Tuning a minibinder against a Planctomycetota peroxiredoxin

This site on a peroxiredoxin from Planctomycetota is largely helical, and it mixes methionines and aliphatic side chains with hydroxyl groups and a glutamate. A binder has to cover the greasy surface without leaving those polar groups buried and unpaired. Here a 70-residue minibinder approaches it with two helices and the loop between them. All structures and outcomes come from computational prediction, and none has been confirmed by experiment.

Target sequence: MKEKKFILFLHTGNYEKLYQAVMLAITAASMGSKVYIFLFFWALKKFATDKIDVIDFPEGMSDEDRHLLASVPQGQSDMLKGLLSEVGQMGNLEIYACSGAVKLMGLDEELVKSKVDDILGLPTMLKMTEGAETQLFI

Starting binder: GHHELDLPAFFGLLILYFALDAVADSENKEGRKKVLDAIRRVFKRYVRENGIDSTLVDEFKRRIDDIDQQ

Modelled complex:
Amino acid sequence: MKEKKFILFLHTGNYEKLYQAVMLAITAASMGSKVYIFLFFWALKKFATDKIDVIDFPEGMSDEDRHLLASVPQGQSDMLKGLLSEVGQMGNLEIYACSGAVKLMGLDEELVKSKVDDILGLPTMLKMTEGAETQLFI
Amino acid sequence: GHHELDLPAFFGLLILYFALDAVADSENKEGRKKVLDAIRRVFKRYVRENGIDSTLVDEFKRRIDDIDQQ
């Protein structure tokens, strides 16, 4: 019987979406699934530039909500990054950057490789999704 | 030292507390244990790096132990 797979395709860079993705990923890992996170576009940029834990405001956020969140420190907490790293060290969670997205976004390949498990092309990513129980695009 | 927690340190503990709640309902004891150990390591590092001395630290430890015994 194959190990259960949980696939997350991440393209948005909004903090609330990255938070949601991380909570889903560690929960799936806790349930015994092998988690694959595939990074595109703004999510990829956040990972490459160490901005995963930067809290930004959703478009359309009220001035009142922005004021409430403005006191939260930016980029000083590695909470989401730390959770991903620690769970990844246990072998249940792997993070990959899409090679096409790295090129399109103008990101430095060596920098990206230092922040993720590897850079992969879409054909390889699609092969890795075979038999997945859950696939989510966030 | 007061036992008061500033907002930045409180926010980080909130994230970790929500991570515990997300994992608590897993029926897979082995997988849950592994992720709890990861959360514990992140928690210890965060408390150390931010010099946190609060009753919330003891509450977090108790929550982890409770989940481990489920």

At the start, the binder's first helix runs from target P73 past Y19 and M23 to S30. The loop hydrogen-bonds to the backbone of target S30 and M31, and the second helix returns along target M90, E86 and M79. Every mutation is in the binder and is made on the template, meaning the best design so far.

Trial 1, R32K, ranks level with the starting design, which remains the template. Early in the second helix, either residue forms a main-chain hydrogen bond with the backbone of target S30, an interaction that needs no guanidinium group.

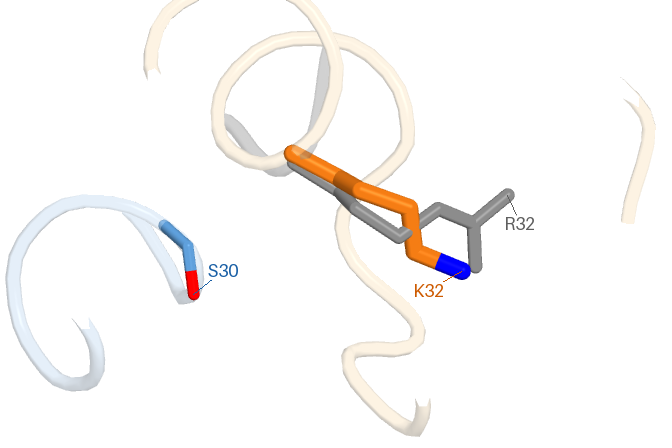
R32K beside target S30, with the old side chain gray, the new one orange and target residues blue. Here and below, any dashes link polar atoms that lie close in one sampled model; the discussion ignores those that don't recur across predictions.

In trial 2, A22N is predicted to improve binding. Alanine in the first helix only grazes target T27, whereas asparagine packs against it, and binder V42 picks up target M79. A somewhat longer, polar side chain plausibly suits the space beside a threonine. A22N enters the template.

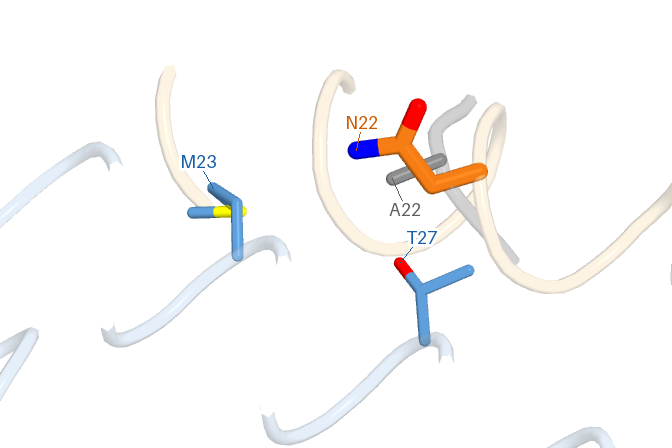
A22N with target M23 and T27.

Trial 3, R32H + D37S, scores far below the template and is dropped. In the second helix, R32 bonds to the backbone of target S30 and D37 brushes target M90. The variant cannot be placed reliably, so there are no new contacts to show which mutation is responsible.

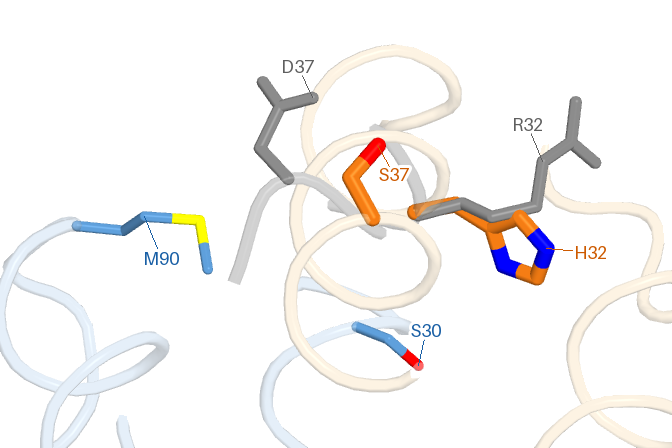
R32H + D37S with target S30 and M90.

N28H, in trial 4, is predicted to be severely damaging. The loop asparagine lies against target M31 and hydrogen-bonds to its backbone. Histidine may reproduce that geometry poorly, but the modelled complex is too uncertain to establish a cause. N28 stays.

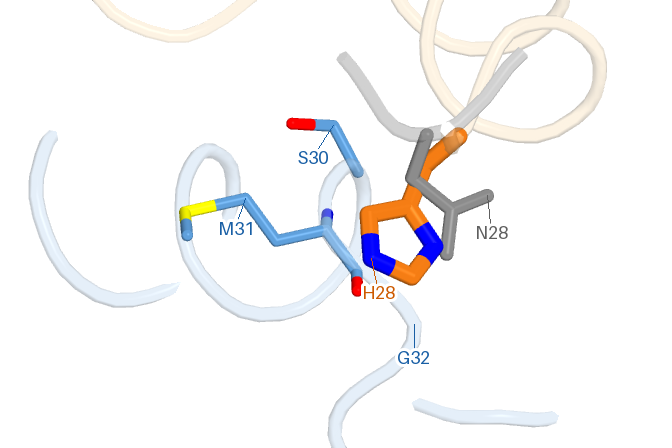
N28H with target S30, M31 and G32.

Trial 5 combines L5A + Y46M and ranks better. Position 5, in the first helix, has no lasting target contact in either form. In the second helix, methionine takes over the tyrosine's contact with target M79. Its flexible chain may fit there more comfortably, though the contacts neither explain the gain nor separate the mutations. Both are carried forward.

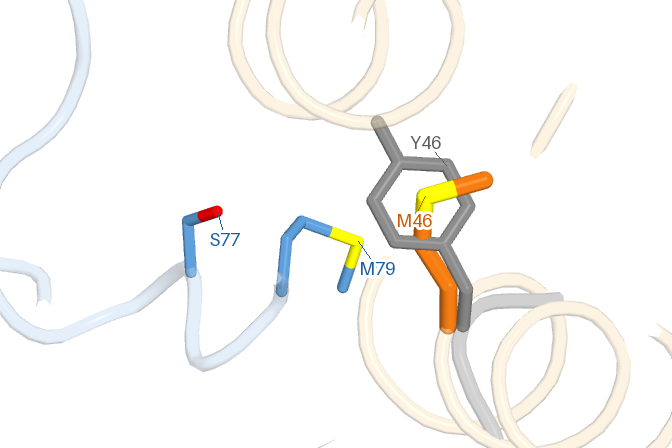
Y46M with target S77 and M79.

With P8R + N22L in trial 6, predicted affinity is much lower. Both lie in the first helix. Arginine keeps the proline's contact with target P73 and adds Q76, leucine trades target T27 for M23, and binder F18 also reaches that methionine. The added contacts do not rescue the pair, which is discarded. Losing the threonine contact or the proline's rigidity could be the cost.

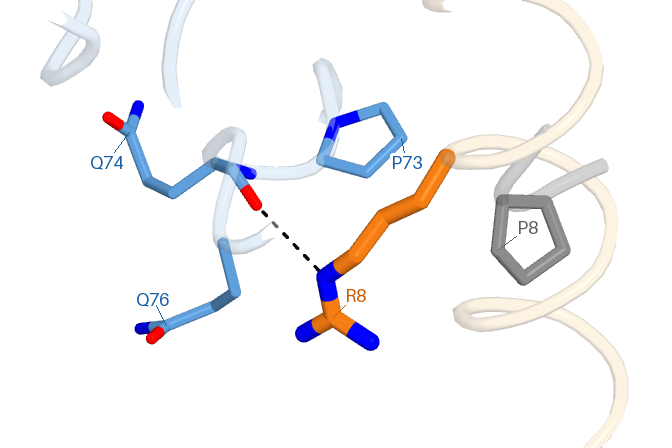
P8R with target P73, Q74 and Q76.

Trial 7, P8V + V23L, ranks far worse and is set aside. The new first-helix residues still meet target P73 and S30 respectively, but binder F11 loses target Y15. The larger leucine may nudge the helix out of position, although its effect cannot be separated from that of replacing proline.

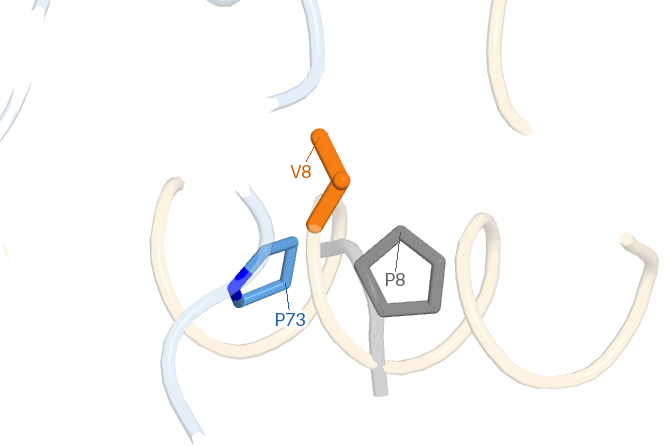
P8V with target P73.

P8A + K34Q, in trial 8, is predicted to be tolerated without gain, so the template stands. Alanine retains target P73, suggesting that proline is not essential. In the second helix, lysine only skims target M90 and N92, while glutamine rests on the former and hydrogen-bonds to the latter. Such a bond may do little more than replace one to water.

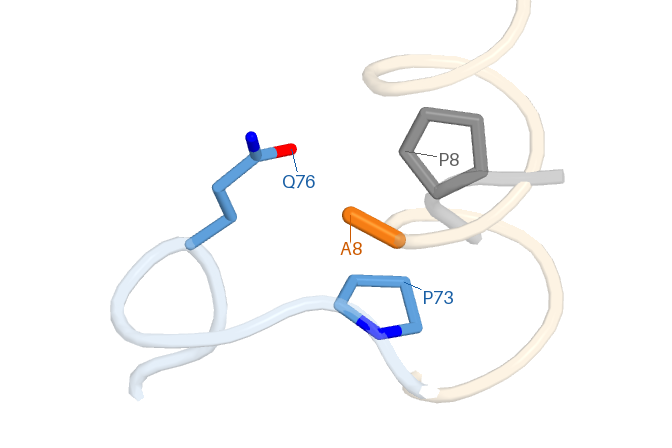
P8A with target P73 and Q76.

Trial 9 makes V35E, which is predicted to impair binding badly and is rejected. This second-helix valine nestles among target A29, S30 and V87. Glutamate yields no dependable binding arrangement, probably because it would bury a charge in a snug, mostly nonpolar spot.

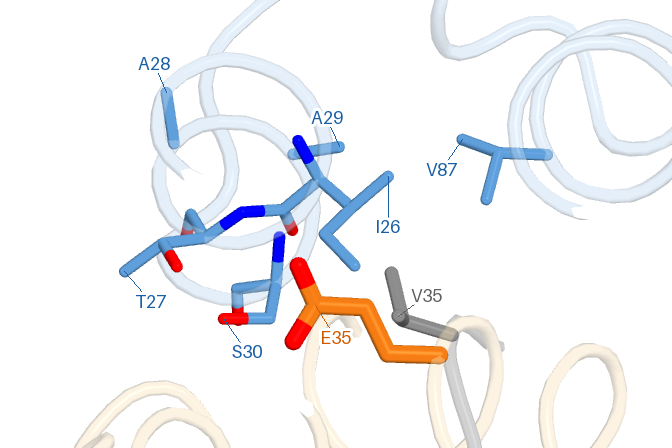
V35E laid onto the earlier design's pose, with target I26, T27, A28, A29, S30 and V87.

Trial 10 applies N28H to the current template and scores about the same, so it is not adopted. Histidine lies against target M31 and G32, giving up the asparagine's backbone hydrogen bond, which is evidently dispensable here. Only L5A + Y46M distinguishes this variant from that of trial 4, so the contrast may reflect that background or variability in the prediction.

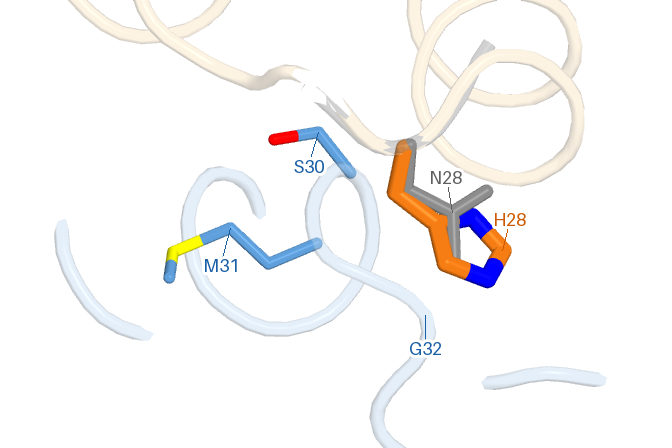
N28H with target S30, M31 and G32.

In trial 11, I15Q ranks worse. Isoleucine in the first helix rests on target M79. Glutamine keeps that contact, adds target Y19 and hydrogen-bonds to target Y15, yet binder V42 and M46 both lose hold of target M79. The nonpolar cluster around that methionine seems worth more than the new bond, and I15 is retained.

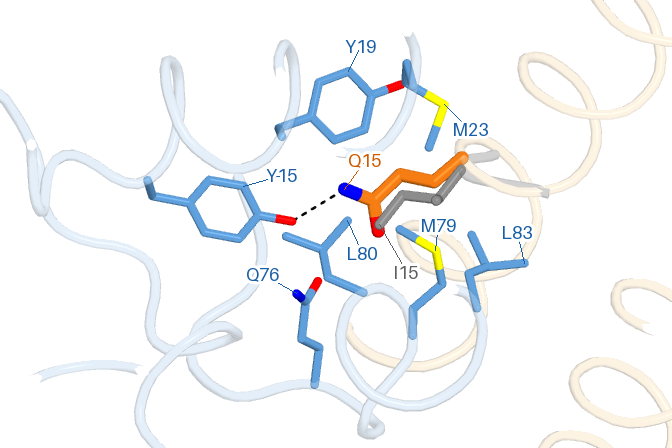
I15Q with nearby target residues, including Y15, Y19 and M79.

D37L, in trial 12, leaves predicted affinity essentially unchanged and is not kept. Leucine settles onto target M90, which aspartate hardly reaches. The pairing is chemically sensible but perhaps too peripheral to matter.

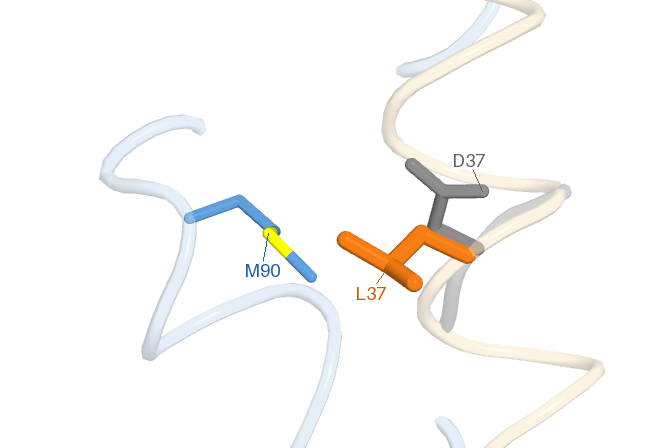
D37L with target M90.

Trial 13, N28S + V35S, scores far below the template and is discarded. The original residues hold target M31 and the patch formed by target A29, S30 and V87, while the variant has no trustworthy placement. Serine would fill the valine's nonpolar seat poorly, consistent with V35E, but the loop mutation may contribute.

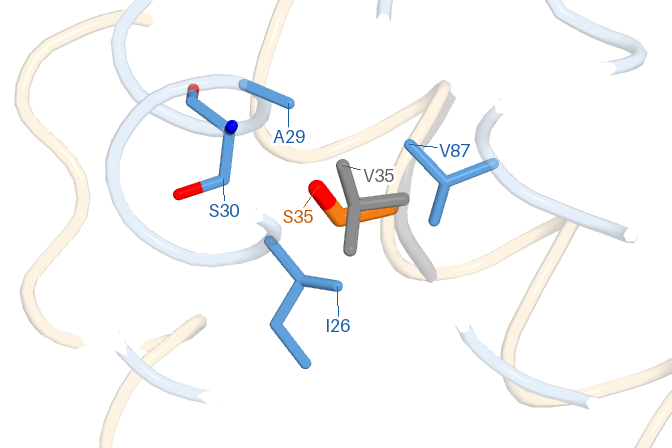
V35S laid onto the earlier design's pose, with target I26, A29, S30 and V87.

In trial 14, F18H is predicted to be advantageous. Phenylalanine in the first helix makes only glancing contact with target Y19. Histidine hydrogen-bonds to that tyrosine and packs against both it and target M23. A smaller ring with polar nitrogens appears to suit this mixed surface, and F18H joins the template.

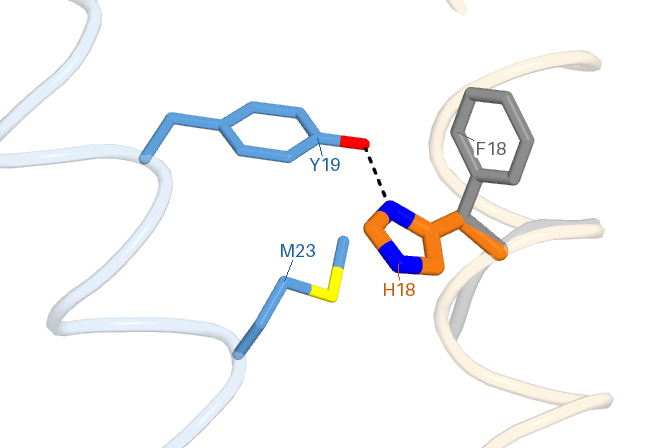
F18H with target Y19 and M23.

Trial 15 repeats D37L on the new template and ranks level with it. Leucine again turns a marginal contact with target M90 into packing, with no predicted benefit, so aspartate stays.

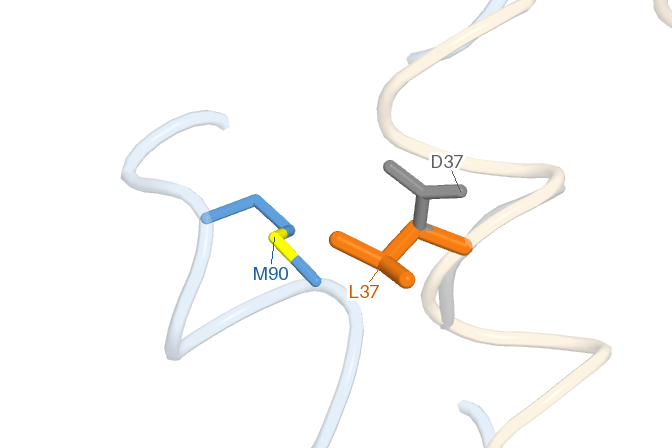
D37L with target M90.

I39R, in trial 16, is predicted to be highly damaging and is dropped. This second-helix isoleucine scarcely meets target L83, and the variant has no reliable docking position, so direct contacts explain little. A long, charged side chain may disturb packing between the binder's helices or crowd the interface.

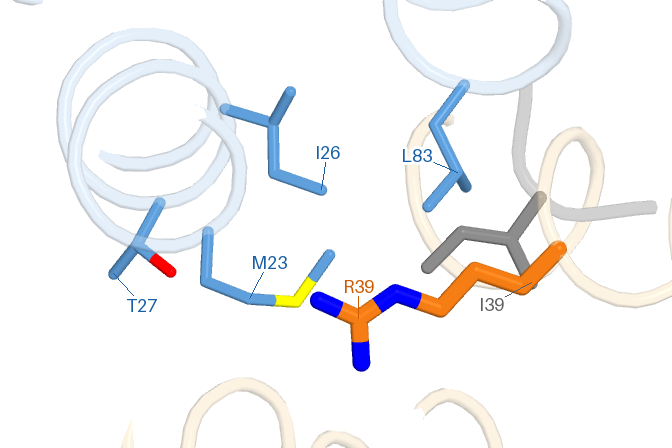
I39R with target M23, I26, T27 and L83.

Trial 17, H2R + L7A, scores on a par with the template and is not adopted. Neither residue at position 2, in the N-terminal loop, engages the target steadily. Alanine at position 7, in the first helix, removes only a faint touch on target S71, so little is apparently at stake.

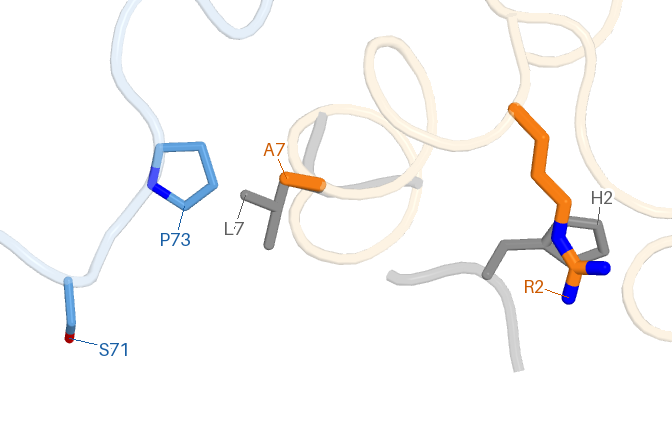
H2R + L7A with target S71 and P73.

The best design overall is the template from trial 14, carrying L5A + F18H + A22N + Y46M. It ranks far better than the start, and its interface is predicted with confidence.

Final binder: GHHEADLPAFFGLLILYHALDNVADSENKEGRKKVLDAIRRVFKRMVRENGIDSTLVDEFKRRIDDIDQQ

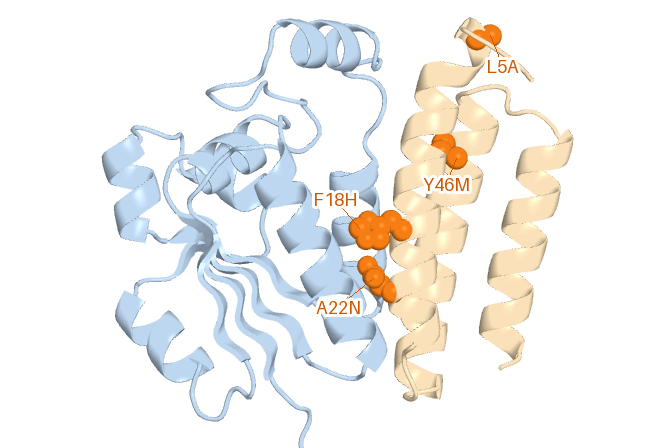
The whole final complex, with the target pale blue, the binder pale orange and the side chains that differ from the start as orange spheres.

The predictions favor a nonpolar contact surface with polar residues placed opposite the target's hydroxyl groups. Binder I15, L16, V42 and M46 gather around target M79, binder F11 covers target Y15, I55 and V72, and a compact valine at binder position 35 sits against target A29, S30 and V87. Histidine at binder position 18 suits target Y19, and asparagine at 22 suits target T27. Each of those two mutations helps on its own, whereas Y46M is supported only together with L5A. The final model also keeps hydrogen bonds from binder S26, N28 and R32 to the target backbone at S30 and M31, and a salt bridge from binder R45 to target E86 that no trial tests.

The predictions argue against glutamate at binder position 35, arginine at 39 and glutamine at 15, all sites that appear best kept hydrophobic. Leucine at 22 or 23 deserves caution, though each is tried only alongside a mutation at position 8. Extra contacts around target M90 and N92 bring no evident gain, and a new hydrogen bond looks most useful when the surrounding packing survives.